Q: How does a binder cover a surface where greasy side chains lie among charges and exposed backbone? That is the problem at this site on the FAD assembly factor SdhE from an unclassified Sandarakinorhabdus.

The target is: MSHDHRLRRLNFRAWHRGTKEADLLIGGFATRYAAGWNDAELRWFEAILDEQDVDVMGWAFGTIAVPPAFQGPLMDDLKKLDYVAVAMR

The starting minibinder, of 71 residues, is: SRERRRFLRALDELEREVENDPSISPSTKRPIRRFIRFFRKQAKTMDDRGFDVFFRFLRFFRFLLRLRRRR

A: It has to bury nonpolar surface without stranding polar groups, and this one approaches with its second and third helices. All structures and binding outcomes here are computed predictions, not laboratory measurements.

Q: What does the first round, binder Leu64 to Met in helix 3, do?

A: Predicted binding is about the same, so the start remains the running best. Leucine rests against target Val54 and Phe61, while methionine keeps Val54 and trades Phe61 for Thr63 and Ile64. Binder Phe60 picks up target Phe61 and binder Asp52 pairs with target Lys20, perhaps compensating.

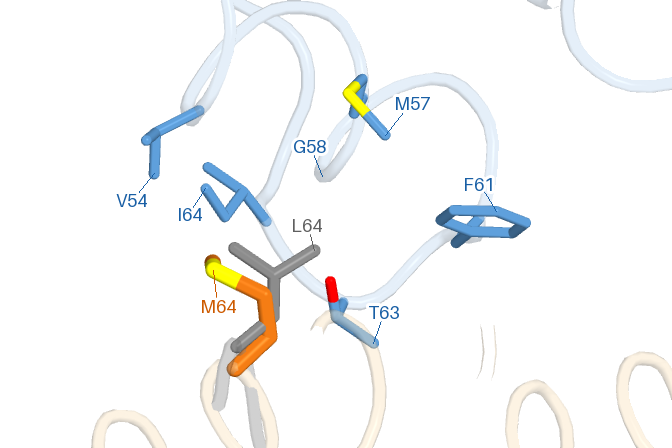
Binder Leu64 to Met, old side chain gray and new orange, with target residues including Val54, Phe61, Thr63 and Ile64 in blue. Each close-up shows one of several predicted models, with close polar atoms joined by dashes; a bond that most other predictions lack is treated as absent in the text.

Q: And binder Phe57 to Leu, on the same helix?

A: The modelled interaction gets weaker. The ring lies among target Glu21, Leu25, Met57, Phe61 and Val84, and with leucine the binder has no reliable placement. This design may need the larger side chain to span that patch.

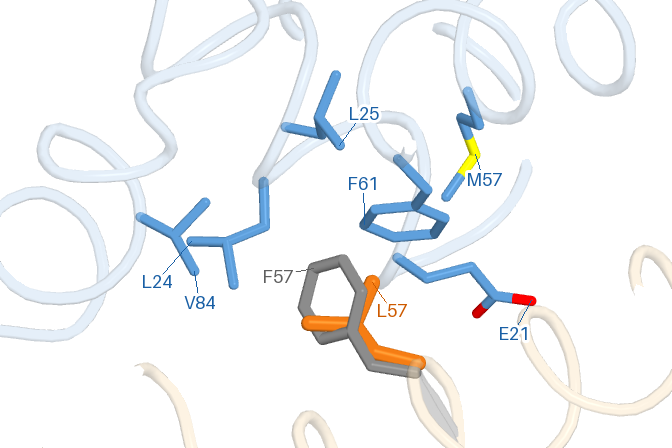
Binder Phe57 to Leu, near target Glu21, Leu25, Met57, Phe61 and Val84.

Q: What about Arg68 to Phe, near the binder's C-terminus?

A: It is inferior by the score. Arginine donates a hydrogen bond to the backbone of target Thr63. A phenyl ring cannot, which may be why the docking becomes uncertain.

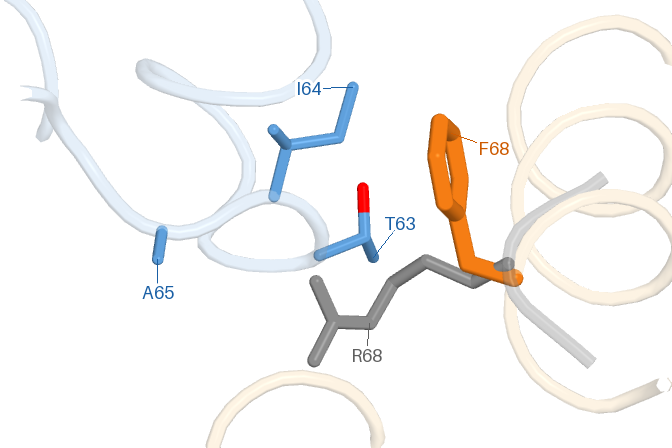
Binder Arg68 to Phe, beside target Thr63, Ile64 and Ala65.

Q: How does binder Leu64 to Glu fare?

A: It is roughly level by the score and is not kept. Glutamate leaves target Val54 and Phe61 for Thr63, while binder Phe60 gains target Gly58 and Phe61, and binder Asp52 pairs with target Lys20. Position 64 seems exposed enough to tolerate an acid.

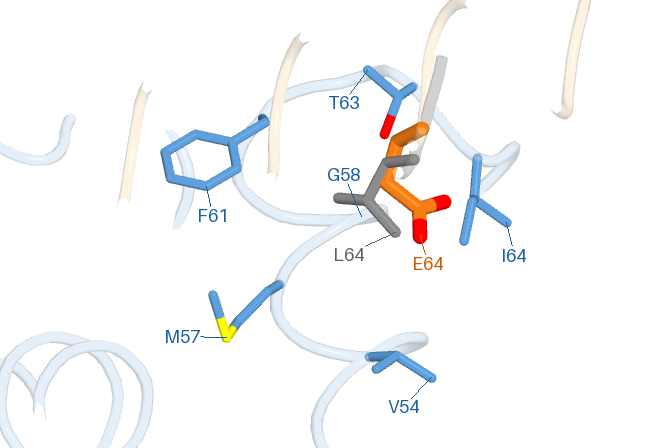
Binder Leu64 to Glu, with target Val54, Gly58, Phe61 and Thr63.

Q: And binder Phe57 to Asp?

A: The predicted effect is strongly negative, and no dependable complex emerges. Aspartate probably loses the ring's packing while bringing a charge into a mostly nonpolar patch, beside the like charge of target Glu21.

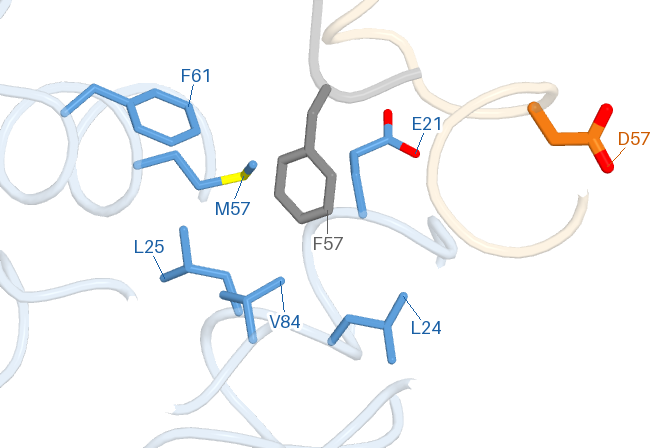
Binder Phe57 to Asp, laid onto the earlier pose among target Glu21, Leu25, Met57 and Phe61.

Q: What happens with binder Leu65 to Asp, in helix 3?

A: This variant is far less likely to bind, by the model, and its position is unresolved. Leucine only grazes target Thr63, so contacts explain little. Aspartate is a poor helix former and may disturb the binder's own fold.

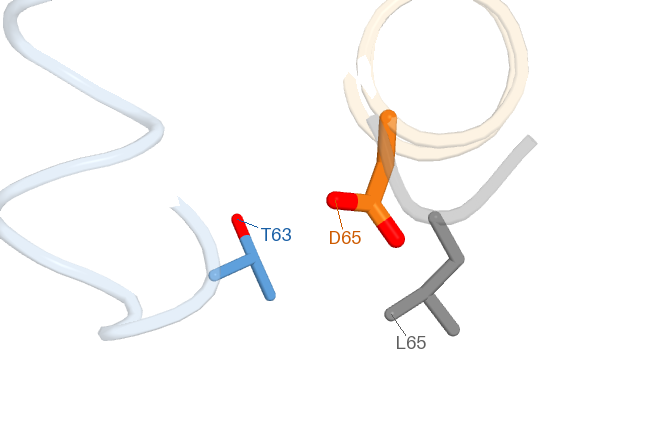
Binder Leu65 to Asp, overlaid on the earlier pose near target Thr63.

Q: In the binder's helix 2, what does Phe35 to Tyr do?

A: It is predicted to bind more weakly. Phe35 sits against target Phe61, whereas the tyrosine variant finds no settled arrangement. The added hydroxyl may lack room or a polar partner.

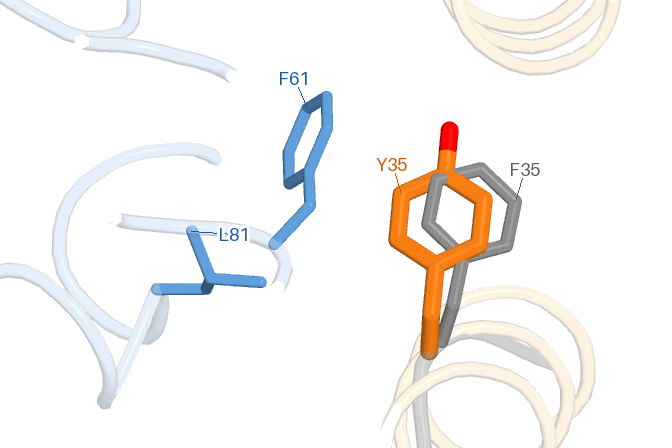
Binder Phe35 to Tyr, with target Phe61 and Leu81.

Q: A turn along, how about binder Phe38 to His?

A: The modelled interaction gets much weaker. Phenylalanine contacts target Leu81 and Asp82, and with histidine the binder cannot be placed with confidence. A polar ring plausibly suits the target's leucine poorly while remaining bulky.

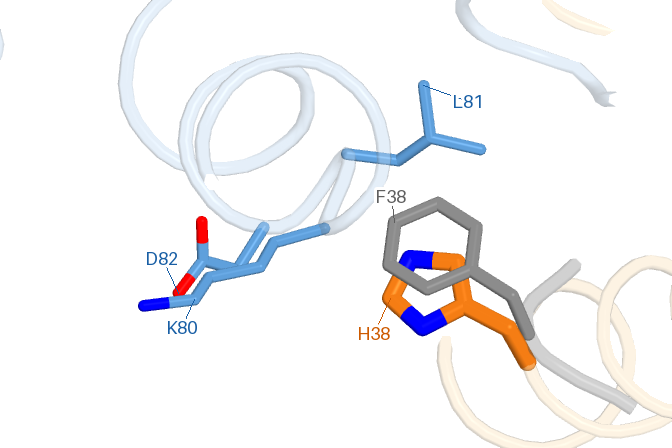
Binder Phe38 to His, superimposed on the earlier pose beside target Lys80, Leu81 and Asp82.

Q: And binder Phe38 to Val?

A: It is far superior by the score and becomes the running best. Valine keeps target Leu81 and releases Asp82. Binder Gln42 now meets that aspartate and hydrogen bonds to the backbone of target Leu81, while binder Phe39 reaches target Phe61. A small nonpolar side chain seems to let its neighbors settle closer.

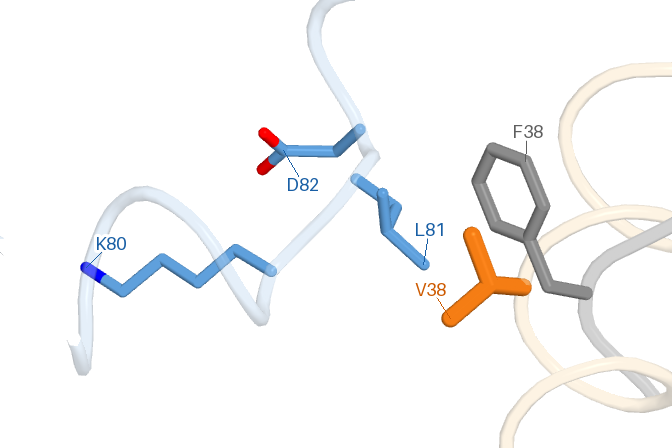
Binder Phe38 to Val, beside target Lys80, Leu81 and Asp82.

Q: With Val38 carried forward, what does binder Leu65 to Thr do?

A: It is predicted to bind much more weakly, with no trustworthy pose. The leucine's faint touch on target Thr63 again explains little. Threonine, like aspartate, is more polar and less suited to a helix, so the cost may be internal.

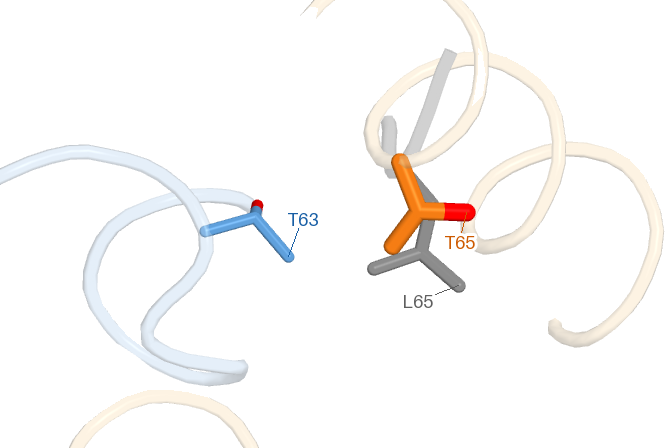
Binder Leu65 to Thr, near target Thr63.

Q: What about binder Arg34 to Ala, in helix 2?

A: The predicted effect is large and negative. In the running best, arginine hydrogen bonds to the backbone of target Lys79, while alanine makes no lasting contact. That long polar reach appears to anchor the helix.

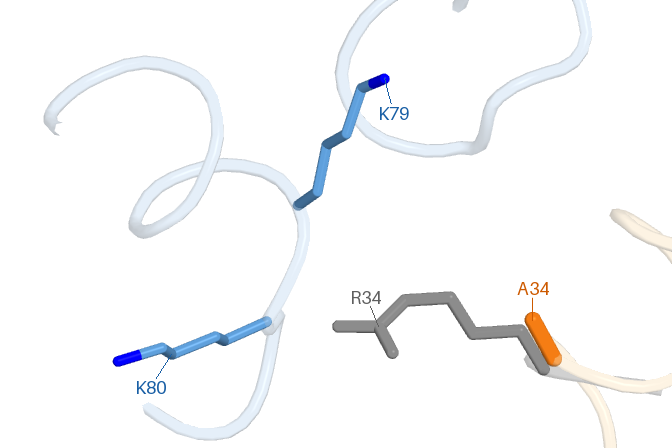
Binder Arg34 to Ala, with target Lys79 and Lys80.

Q: How does binder Val53 to Asp, in helix 3, turn out?

A: The modelled interaction gets stronger, and Asp53 joins Val38 in the running best. Aspartate retains valine's contacts with target Leu24 and Met88 and adds a salt bridge to Lys20. That pairing apparently outweighs the loss of binder Arg56's bridge to target Glu21. Binder Phe57 also shifts from target Met57 to Met88, and binder Phe60 from target Val54 to Glu21.

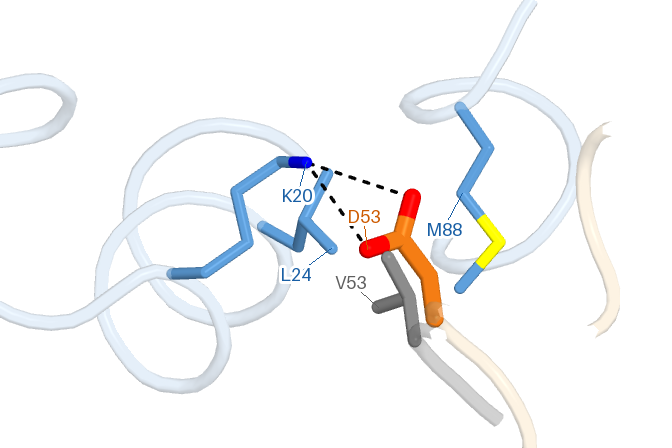
Binder Val53 to Asp, with target Lys20, Leu24 and Met88.

Q: From there, what does binder Phe35 to Leu give?

A: A design far inferior by the score, with uncertain docking. Leucine is hydrophobic but lacks the flat face that phenylalanine offers target Phe61, so shape probably matters.

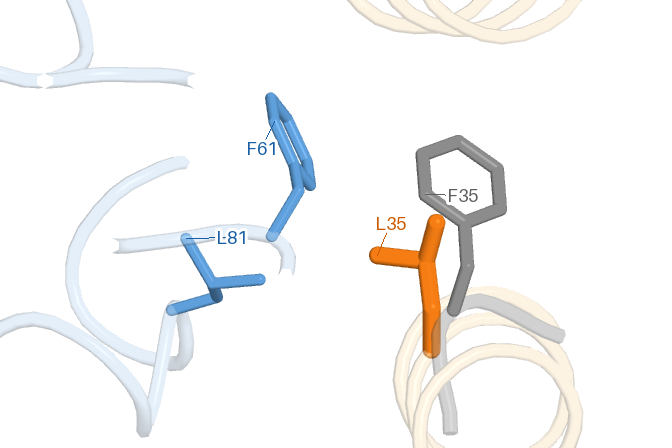
Binder Phe35 to Leu, laid onto the earlier pose near target Phe61 and Leu81.

Q: And binder Phe35 to Lys?

A: By the model, it is less likely to bind. Lysine still touches target Phe61 and adds Leu81, and binder Val38, Phe39 and Leu64 gain packing. However, binder Pro31 leaves target Gly62, and binder Arg34 loses its hydrogen bonds to the backbone of target Ala60 and Phe61. Those anchors may be worth more than the gains.

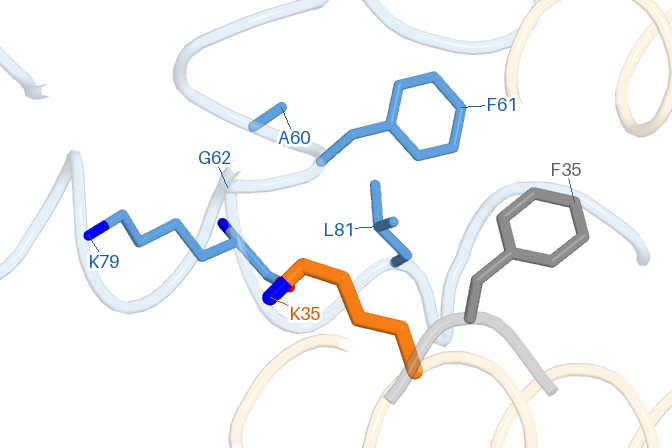
Binder Phe35 to Lys, with target Ala60, Phe61, Gly62 and Leu81.

Q: What comes of binder Pro31 to Asn, early in helix 2?

A: It is predicted to bind far more weakly, and no clear pose remains. Proline lies against target Gly62, which has no side chain and allows a close approach. A flexible, polar asparagine may fit there less well than the compact ring.

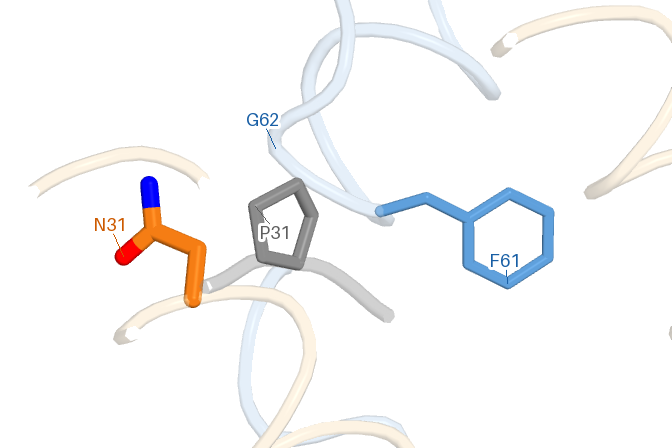
Binder Pro31 to Asn, beside target Phe61 and Gly62.

Q: How about binder Phe35 to Met?

A: The predicted effect is sharply negative, and the binder's placement becomes doubtful. A flexible thioether seems unable to stand in for the ring against target Phe61, though the contacts do not settle why it fares worse than lysine.

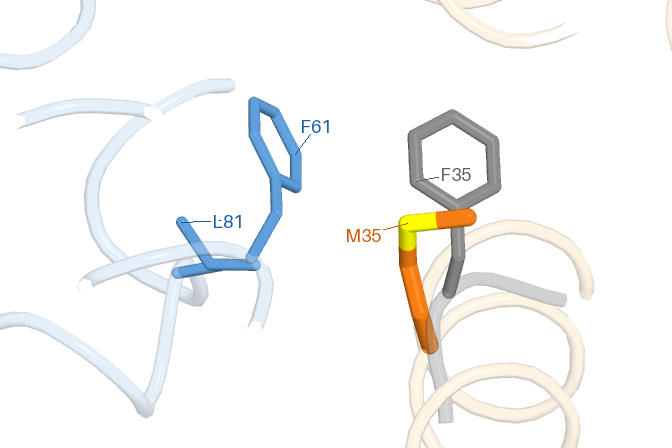
Binder Phe35 to Met, overlaid on the earlier pose with target Phe61 and Leu81.

Q: What does binder Phe57 to Leu do on the present running best?

A: Here it is predicted to bind more tightly, and it is kept. The ring touches target Glu21, Leu24, Leu25, Phe61, Val84 and Met88, while leucine retains only Glu21. Yet binder Phe39 gains target Leu81, and binder Gln42 hydrogen bonds to the backbone of target Val84. The same replacement is unfavorable in the starting design, so Val38, Asp53 or both may let helix 2 exploit the freed space.

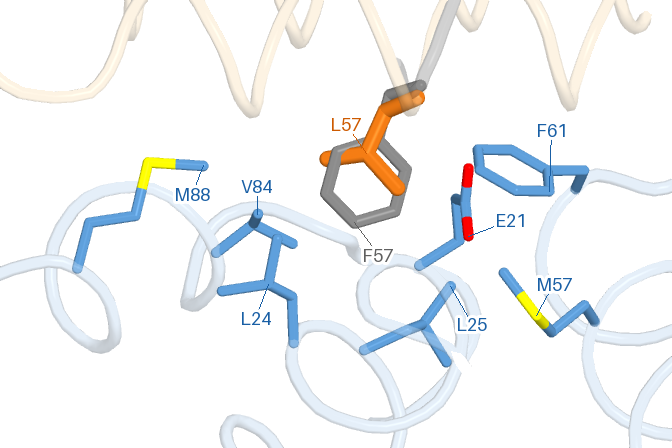
Binder Phe57 to Leu, among target Glu21, Leu24, Phe61, Val84 and Met88.

Q: And binder Ile32 to Val, in helix 2?

A: The modelled interaction hardly changes, and Ile32 stays. Neither residue touches the target consistently, so losing a methyl group probably matters little.

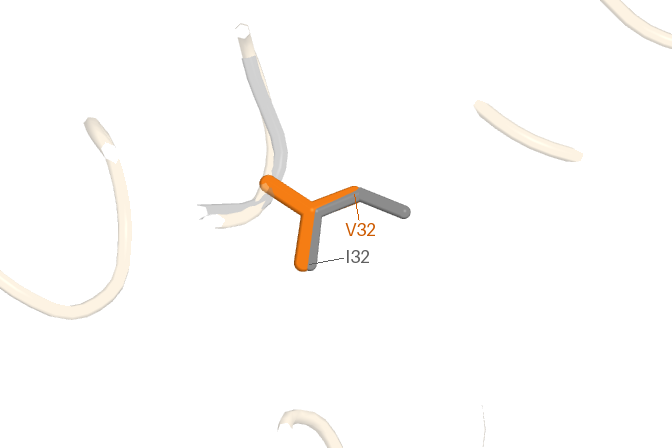
Binder Ile32 to Val, with no target residue close enough to draw.

Q: What about binder Leu64 to Arg?

A: It is inferior by the score and is dropped. Leucine now lies against target Met57, Phe61 and Thr63, whereas arginine only brushes Val54, Thr63 and Ile64. Binder Phe54 and Phe60 find new packing, but binder Phe39 loses target Phe61, binder Phe60 loses target Glu21, and the bridge from binder Asp53 to target Lys20 breaks. The long cation may shift the whole interface.

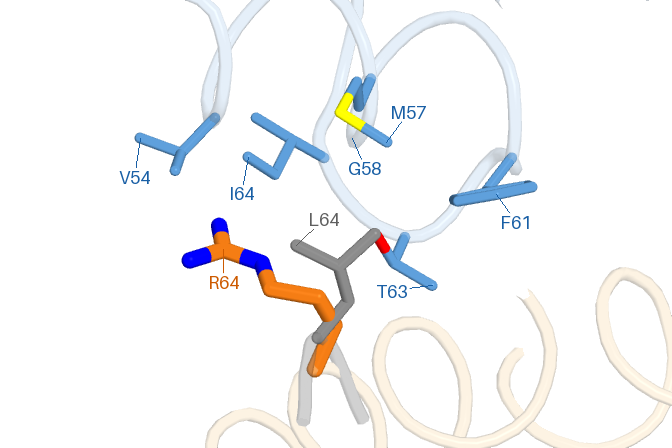
Binder Leu64 to Arg, with target Val54, Met57, Phe61, Thr63 and Ile64.

Q: Which design is best overall?

A: The one carrying Phe38 to Val, Val53 to Asp and Phe57 to Leu. It is far superior to the start by the score, and its interface is predicted with confidence.

Its sequence is: SRERRRFLRALDELEREVENDPSISPSTKRPIRRFIRVFRKQAKTMDDRGFDDFFRLLRFFRFLLRLRRRR

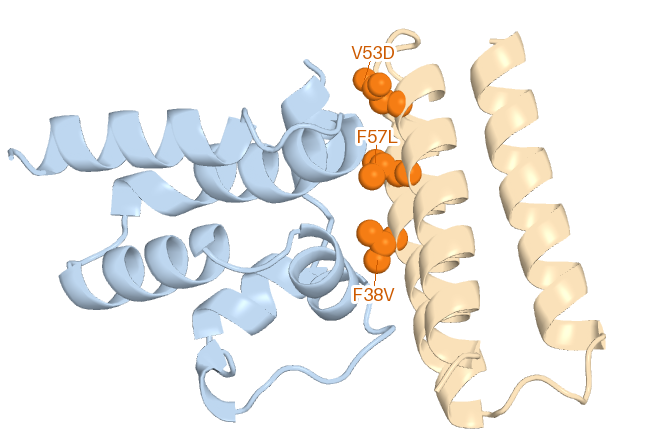
The final complex, target pale blue and binder pale orange, with side chains that differ from the start as orange spheres.

Q: So what does this target want from a binder?

A: On the binder's helix 2, the predictions favor Pro31 against target Gly62, Arg34 bonding to the backbone of target Ala60, Phe61 and Lys79, and an unmodified phenyl ring at 35 against target Phe61. They prefer a small nonpolar residue at 38 on target Leu81, with binder Phe39 packing nearby and binder Gln42 bonding to the target's backbone.

On helix 3, they favor aspartate at 53 facing target Lys20, and Arg68 reaching the backbone of target Thr63. Position 57 does best nonpolar, with phenylalanine preferred at the start and leucine once Val38 and Asp53 are present. Position 64 is more tolerant, though no replacement tried improves on leucine. The changes they disfavor in the binder are aspartate at 57, histidine at 38, arginine at 64, polar replacements for Leu65, and giving up Pro31, Arg34, Phe35 or Arg68.